# Reading an antibody interface against a DUF1364 family protein

The target, a bacterial DUF1364 family protein: MNWRSEKLLAAARDLPCQRCGASDGTVVAAHSNQLRDGKGRSIKAHDYRIAALCYRCHMEIDQGSKMSREERVEAWESAHRRTIGALFEAGRIVCNGR

The starting antibody Fv: VH: QVQLTESGPGLVAPSQSLSITCTVSGFSLTGVENHWVRQPPGKGLEWLVVILNEERNGYNSALKSRLSISKDNSKSQVFLKMNSLQTDDTAMYYCARGVSMAYWGQGTTLTVSS VL: DIELTQSPATLSVTPGDSVSLSCRASQSNFGELHWYQQKSHESPRLLIKYVSTLRSGIPSRFSGSGSGTDFTLSINSVETEDFGMYFCQQRDITSATFGGGTKLEIK

Predicted starting complex, target first:
Amino acid sequence: MNWRSEKLLAAARDLPCQRCGASDGTVVAAHSNQLRDGKGRSIKAHDYRIAALCYRCHMEIDQGSKMSREERVEAWESAHRRTIGALFEAGRIVCNGR
Amino acid sequence: QVQLTESGPGLVAPSQSLSITCTVSGFSLTGVENHWVRQPPGKGLEWLVVILNEERNGYNSALKSRLSISKDNSKSQVFLKMNSLQTDDTAMYYCARGVSMAYWGQGTTLTVSS
Amino acid sequence: DIELTQSPATLSVTPGDSVSLSCRASQSNFGELHWYQQKSHESPRLLIKYVSTLRSGIPSRFSGSGSGTDFTLSINSVETEDFGMYFCQQRDITSATFGGGTKLEIK
Repeated sequence: MNWRSEKLLAAARDLPCQRCGASDGTVVAAHSNQLRDGKGRSIKAHDYRIAALCYRCHMEIDQGSKMSREERVEAWESAHRRTIGALFEAGRIVCNGR
Repeated sequence: QVQLTESGPGLVAPSQSLSITCTVSGFSLTGVENHWVRQPPGKGLEWLVVILNEERNGYNSALKSRLSISKDNSKSQVFLKMNSLQTDDTAMYYCARGVSMAYWGQGTTLTVSS
Repeated sequence: DIELTQSPATLSVTPGDSVSLSCRASQSNFGELHWYQQKSHESPRLLIKYVSTLRSGIPSRFSGSGSGTDFTLSINSVETEDFGMYFCQQRDITSATFGGGTKLEIK
């Protein structure tokens, strides 16, 4: 079963776009399209595999023919790394320590 | 294959402005980052600027007042402008593409000299 | 802005030696650390992206490691073609910073 958390998705939507920096009200929690992240036909990847992307960046990465497949995957992965980092730095994700 | 080619004036007098162009072939400029990086003779790499799209740019904070970047997607060209050139702006100027700067041009030399 | 400190500034070795090059960042960037090689009279070449991911086509004798603010490029059994400059680079959304570089030269 894929991992789900609406709280995590909502927190990601509060960030500026992690590709271009936009705070234009269009930021979504964009899921990975990679099979290794639990993506399937009509099944979204795990909610911990998301990137905060504005509409423009999301469309360019997800559906654009202007980048190679490798460039699209890298752009998404970079935005994902920044999203997770930003959520930790904002205290929206915490690690329960010892 | 993505290829990047820089072109510029070569030699410029102090106090003048630099205009250099990066021409990209193989893929569109839309949706992909382009960077300018310079290297003074015998020295390291200095990042200058990135263009994400026509309204989203980032600049080296020490040089921001002298730099501007723009692009023309229809010509597949990225433009760097630098004002108030001094002799210590003498360097090789490279353009690079991608989040990890996976693609680089061969560079173009700028000499700033009286 | 992030500052990157590379050490040593110069590393003199004999082909066949194994070496490690250090890059230290003034703050963490959550793995947006990349390594580049620049041979004499050539453009920089991406070797390793995101700390440890080897770029396709780069020999497996190169590897990257590290976390937080401390990062290492390792070359197992240096070959004559490996001599040159090595730079680390760190990014955020709208900026990037290169380290000062390490020169790998023949002893």

The site spans target loops around Cys17–Ala22 and Lys66–Ser68, and helical residues including Arg56, Glu60, Glu71, Glu74, Arg81 and Arg82. H: and L: mark the antibody's heavy and light chains, each numbered sequentially; unprefixed residues belong to the target. All structures and outcomes here are computed predictions, with nothing measured. The starting design is the first running best.

## 1. H:p.Glu54Thr + H:p.Arg56Asn

In CDR-H2, H:Glu54 forms a salt bridge with Arg56, and H:Arg56 rests against Cys20. What follows when both become small and neutral?

Result: The modelled interface improves, and this mutant becomes the running best. H:Thr54 makes no steady contact, while H:Asn56 still meets Cys20. The bridge appears dispensable, though the contacts do not explain the gain.

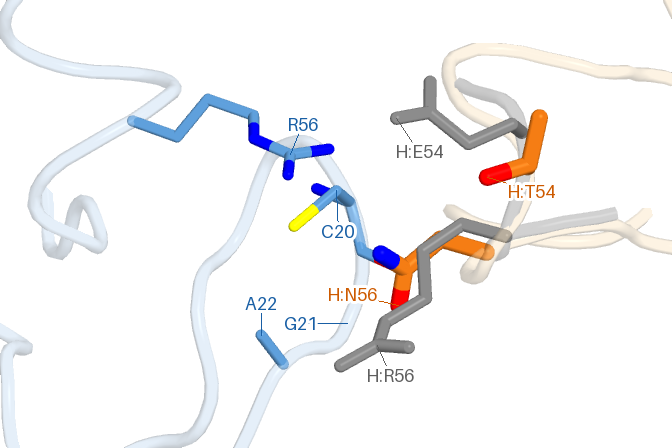
H:p.Arg56Asn + H:p.Glu54Thr near Cys20 and Arg56, with old side chains gray, new ones orange and target residues blue. Only one of the repeated predictions is pictured each time, with dashes for its possible hydrogen bonds; the text counts only contacts that most of the models share.

## 2. H:p.Ser28Asn + H:p.Glu33Leu

H:Ser28 in CDR-H1 lies against Lys66, and H:Glu33 grazes Arg19 and Arg82. How does this pair fare?

Result: The prediction is essentially unchanged, so the running best stays. H:Asn28 keeps the Lys66 contact and H:Leu33 has no steady partner, suggesting that little depended on the glutamate.

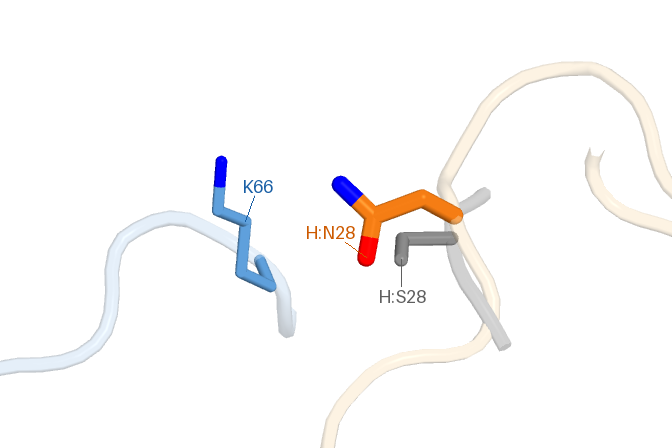
H:p.Ser28Asn beside Lys66.

## 3. H:p.Tyr103Lys + L:p.Glu32Asp

H:Tyr103 in CDR-H3 brushes Glu71. L:Glu32 in CDR-L1 hydrogen-bonds to Ser78 and forms a salt bridge with Arg82. What happens with a lysine and a shorter acid?

Result: The modelled interface holds level, and neither change is kept. H:Lys103 finds no steady contact. L:Asp32 loses Ser78 but retains the bridge, probably the more important interaction.

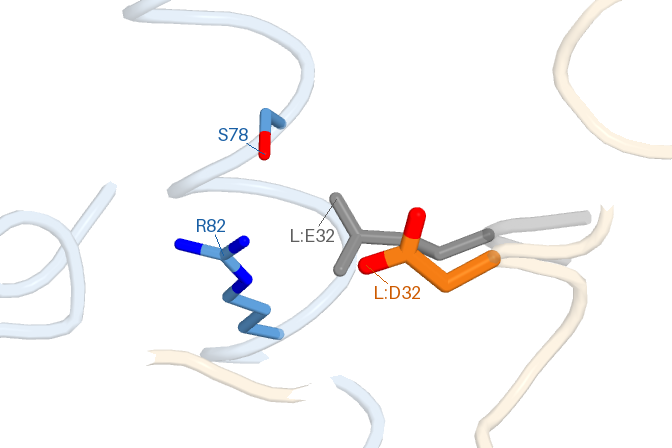
L:p.Glu32Asp with Ser78 and Arg82.

## 4. L:p.Asp92Gln + L:p.Ile93Val

In CDR-L3, L:Asp92 skims Arg82, while L:Ile93 contacts Gln18, Cys20 and Arg82. What does removing a charge and a carbon do?

Result: The pair is predicted to stabilize the complex and joins the running best. L:Gln92 still skims Arg82, and L:Val93 keeps Gln18 and Arg82. Elsewhere H:Asn56 reaches Ala22 and L:Glu32 settles against Ser78, perhaps reflecting a closer overall fit.

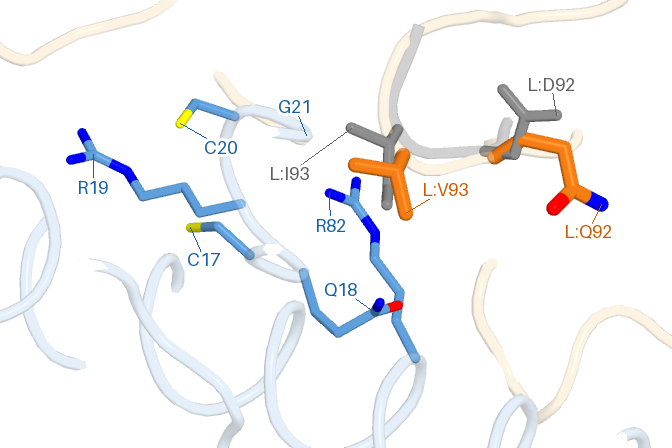
L:p.Ile93Val + L:p.Asp92Gln near Gln18, Cys20 and Arg82.

## 5. H:p.Thr30Val + H:p.Arg97Phe

H:Thr30 sits against Lys66, and H:Arg97 in CDR-H3 forms a salt bridge with Glu71. How do two hydrophobic replacements compare?

Result: This mutant is predicted to bind more weakly and is dropped. H:Val30 only grazes Lys66 and Met67, and H:Phe97 has no steady contact. A new H:Glu55 bridge to Arg56 apparently cannot offset losing the one to Glu71.

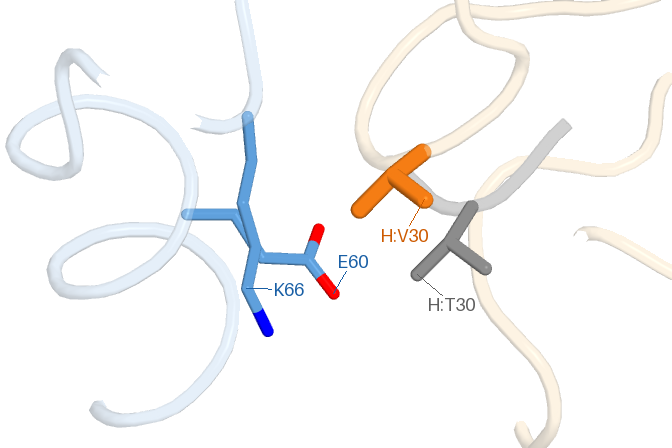
H:p.Thr30Val near Glu60 and Lys66.

## 6. H:p.Leu52Ala + H:p.Arg97Gln

H:Leu52 in CDR-H2 covers Arg19 and Cys20, while H:Arg97 pairs with Glu71. What if both are shortened?

Result: The modelled interface deteriorates, leaving the running best in place. H:Ala52 hardly reaches the loop, H:Gln97 loses Glu71, and CDR-H1 gives up Met67 and Ser68. Lost bulk, lost charge or both could be responsible.

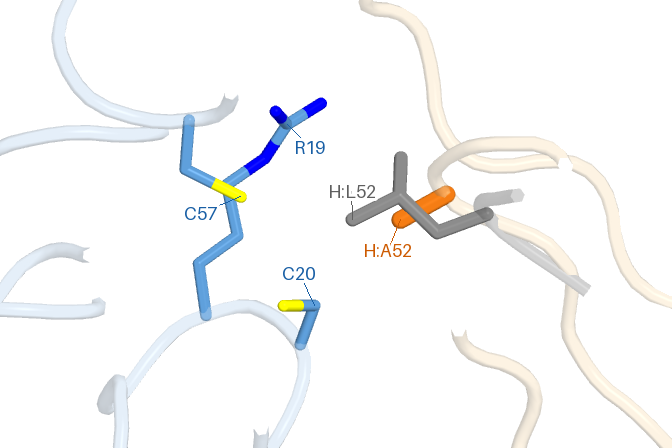
H:p.Leu52Ala near Arg19 and Cys20.

## 7. H:p.Arg97Leu + L:p.Tyr50Arg

H:Arg97 bridges to Glu71. L:Tyr50 in CDR-L2 hydrogen-bonds to Glu74 and lies against Arg81. What comes of removing one arginine and adding another?

Result: The pair is predicted to destabilize the complex severely and is discarded. No reliable binding arrangement emerges, so new contacts cannot be read. Leucine cannot form the bridge, and L:Arg50 might repel Arg81.

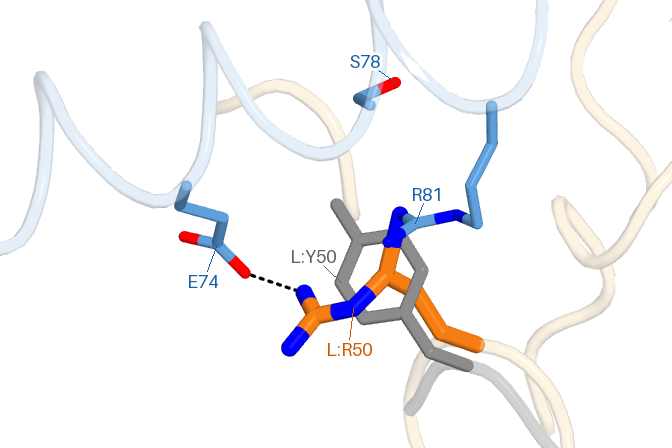
L:p.Tyr50Arg with Glu74, Ser78 and Arg81.

## 8. L:p.Ser28Lys + L:p.Thr94Phe

L:Ser28 in CDR-L1 just reaches Glu89, and L:Thr94 in CDR-L3 brushes Cys20 and Gly21. How do larger side chains fare here?

Result: The modelled interface deteriorates sharply, so neither is kept. L:Lys28 has no steady partner. L:Phe94 presses against Cys20 while H:Asn56 loses Ala22. Crowding is possible, but the contacts hardly explain so large a drop.

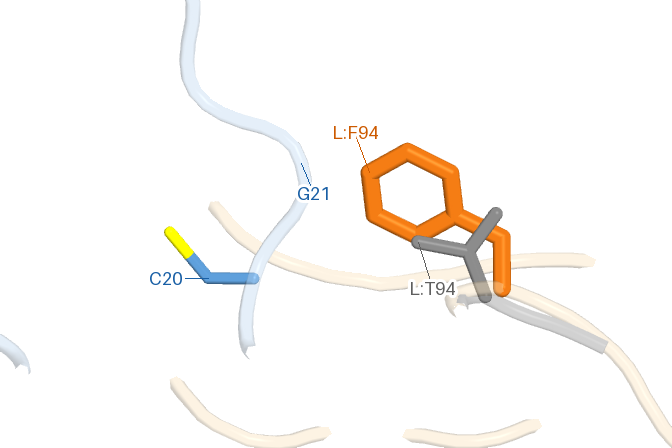
L:p.Thr94Phe beside Cys20 and Gly21.

## 9. H:p.Thr30Tyr + L:p.Tyr50Gln

H:Thr30 contacts Lys66, while L:Tyr50 spans Glu74 and Arg81. What happens when one position gains a ring and the other loses one?

Result: Binding is predicted to be much weaker, and the running best stands. H:Tyr30 meets Glu60 and Lys66, but L:Gln50 only skims the helix. Losing the light-chain tyrosine's packing and hydrogen bond is a plausible cause.

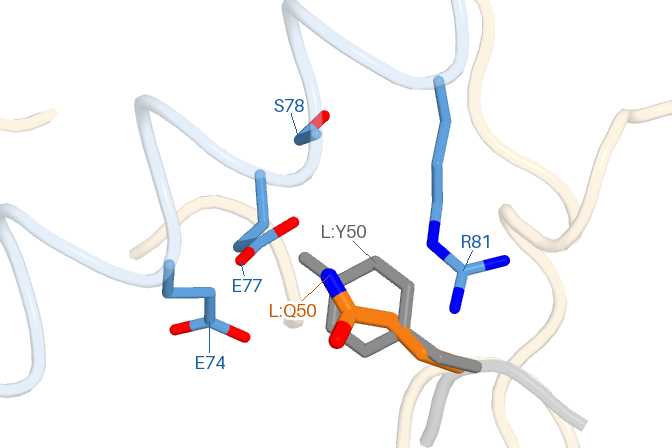
L:p.Tyr50Gln with Glu74, Glu77, Ser78 and Arg81.

## 10. H:p.Tyr103Phe + L:p.Arg91Leu

H:Tyr103 now has no steady contact, and L:Arg91 in CDR-L3 sits near the like-charged Arg82. What do nonpolar replacements do?

Result: The changes are predicted to destabilize the complex and are set aside. H:Phe103 grazes Glu71 and L:Leu91 grazes Arg82. Although salt bridges appear elsewhere, L:Glu32 no longer packs against Arg82. L:Arg91 may help position that acid.

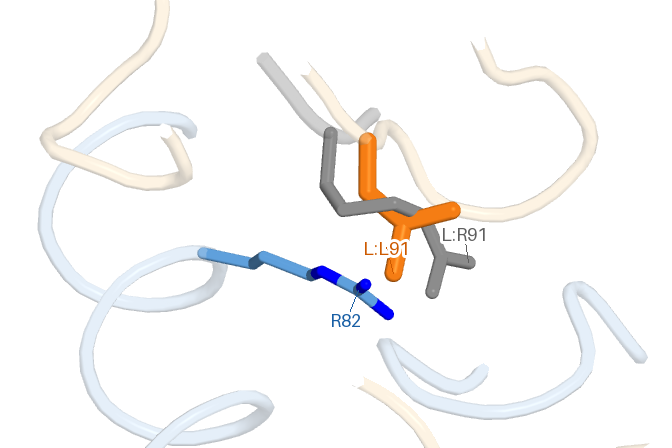
L:p.Arg91Leu beside Arg82.

## 11. H:p.Ser28Arg + H:p.Val32Lys

H:Ser28 touches Lys66, and H:Val32 rests on Met67. How does CDR-H1 respond to two positive charges?

Result: The modelled interface deteriorates greatly, and the mutant is dropped. H:Lys32 trades Met67 for a bridge to Glu71, H:Arg28 loses Lys66, and H:Phe27 leaves Ser68. Long cations may displace CDR-H1 from this lysine-bearing loop.

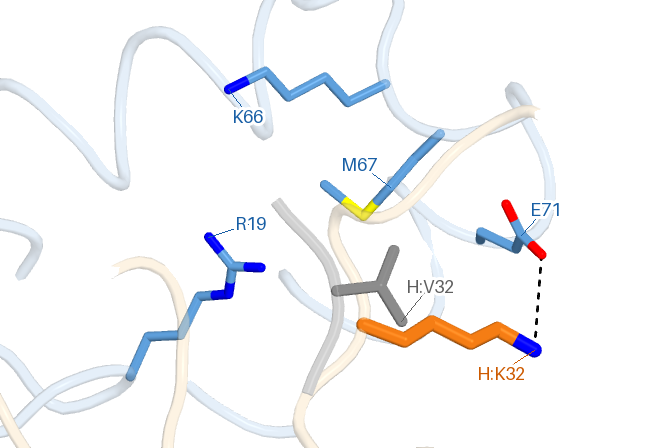
H:p.Val32Lys among Arg19, Lys66, Met67 and Glu71.

## 12. H:p.Thr30Glu + H:p.Leu52Tyr

H:Thr30 meets Lys66, and H:Leu52 lies over Arg19 and Cys20. What do an acid and an aromatic ring bring?

Result: This mutant is predicted to bind more tightly and becomes the running best. H:Tyr52 keeps both contacts and hydrogen-bonds to the Arg19 backbone, while H:Asn53 gains a hydrogen bond to Glu60. H:Glu30 lies against Lys66 without a salt bridge, though opposite charges may help. Neither change can be credited alone.

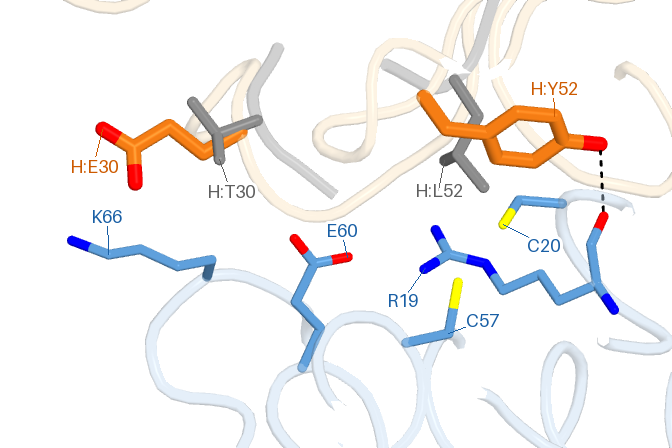
H:p.Leu52Tyr + H:p.Thr30Glu near Arg19, Cys20, Glu60 and Lys66.

## 13. H:p.Asn56Tyr + L:p.Phe30Gly

H:Asn56 now hydrogen-bonds to the Cys20 backbone and touches Ala22. L:Phe30 in CDR-L1 covers Gly85 and Glu89. How does shifting bulk between them turn out?

Result: The pair is predicted to destabilize the complex strongly and is not kept. H:Tyr56 contacts Cys20 and Ala22 without the hydrogen bond, and L:Gly30 merely brushes Arg81. Glycine probably leaves bare the flat helix surface that suited a ring.

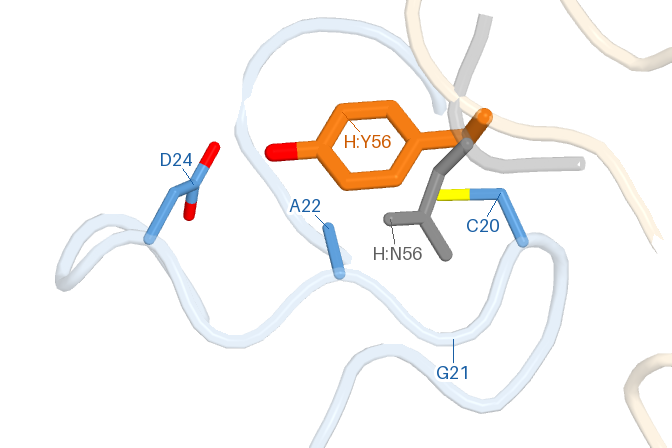
H:p.Asn56Tyr near Cys20, Gly21 and Ala22.

## 14. H:p.Gly31Leu + L:p.Arg91Tyr

The H:Gly31 backbone hydrogen-bonds to Arg19, and L:Arg91 neighbors Arg82. What follows with leucine and tyrosine?

Result: The modelled interface deteriorates drastically, so the running best remains. The complex has no dependable predicted arrangement. Leucine might distort the backbone that meets Arg19, but either change could be the cause.

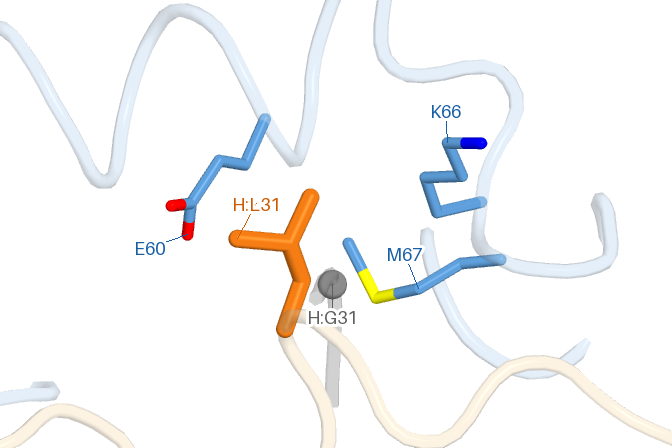
H:p.Gly31Leu near Glu60, Lys66 and Met67.

## 15. H:p.Glu30Lys + H:p.Asn56Ile

H:Glu30 lies against Lys66, and H:Asn56 hydrogen-bonds to Cys20. What is the effect of reversing a charge and replacing an amide?

Result: Weaker binding is predicted, and both changes are discarded. H:Lys30 stays beside Lys66, where it may be repelled. H:Ile56 touches Cys20 and Ala22 but cannot supply asparagine's side-chain hydrogen bond.

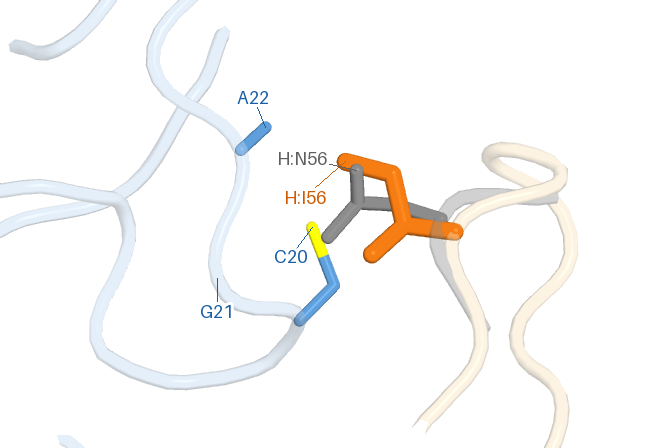
H:p.Asn56Ile near Cys20, Gly21 and Ala22.

## 16. H:p.Ser28Gly + H:p.Ser100Arg

H:Ser28 contacts Lys66, and H:Ser100 in CDR-H3 hydrogen-bonds to Glu74. How do glycine and arginine compare?

Result: The modelled interface deteriorates steeply, and the running best is unchanged. H:Gly28 barely reaches Lys66, while H:Arg100 forms a bridge with Glu74. The contacts leave the drop largely unexplained, although L:Lys49 already pairs with that acid.

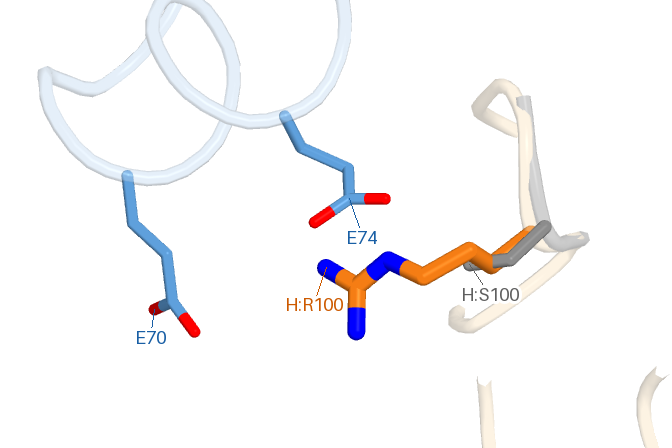
H:p.Ser100Arg with Glu70 and Glu74.

## What the predictions favor

The overall best is mutant 12, which also carries the changes from mutants 1 and 4. It is predicted to bind much more tightly than the start, with a confidently modelled interface.

Its sequence: VH: QVQLTESGPGLVAPSQSLSITCTVSGFSLEGVENHWVRQPPGKGLEWLVVIYNTENNGYNSALKSRLSISKDNSKSQVFLKMNSLQTDDTAMYYCARGVSMAYWGQGTTLTVSS VL: DIELTQSPATLSVTPGDSVSLSCRASQSNFGELHWYQQKSHESPRLLIKYVSTLRSGIPSRFSGSGSGTDFTLSINSVETEDFGMYFCQQRQVTSATFGGGTKLEIK

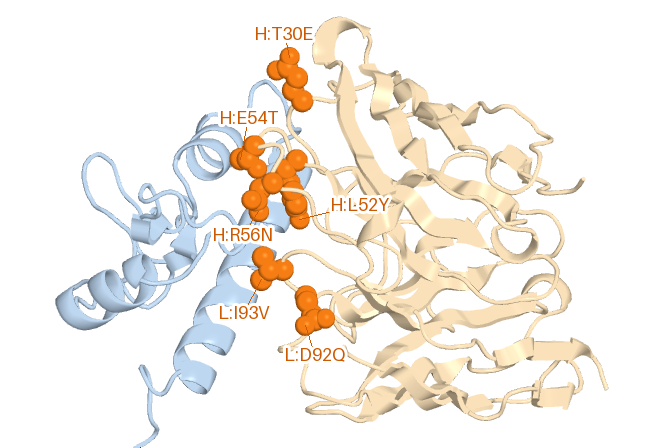
The final complex, with the target pale blue, the binder pale orange and side chains that differ from the start as orange spheres.

Because changes came in pairs, preferences at single positions are inferences. At the Arg19–Ala22 loop, the predictions favor hydrogen bonds to the target's backbone from H:Tyr52 and H:Asn56, with H:Gly31 meeting Arg19 and compact L:Val93 and L:Thr94 alongside. The Lys66–Ser68 loop suits a small polar residue at H:28, an acid at H:30 and hydrophobic H:Val32.

Along the helices, they favor H:Arg97 for Glu71; H:Ser100, L:Lys49 and L:Tyr50 around Glu74; an acid at L:32 for Arg82; and the L:Phe30 ring over Gly85. Every mutant replacing H:Arg97, L:Tyr50 or L:Arg91 fares worse in the models, even though L:Arg91 faces a like charge.

The predictions argue against extra positive charge in CDR-H1, and against giving up a close-fitting contact simply to gain a salt bridge.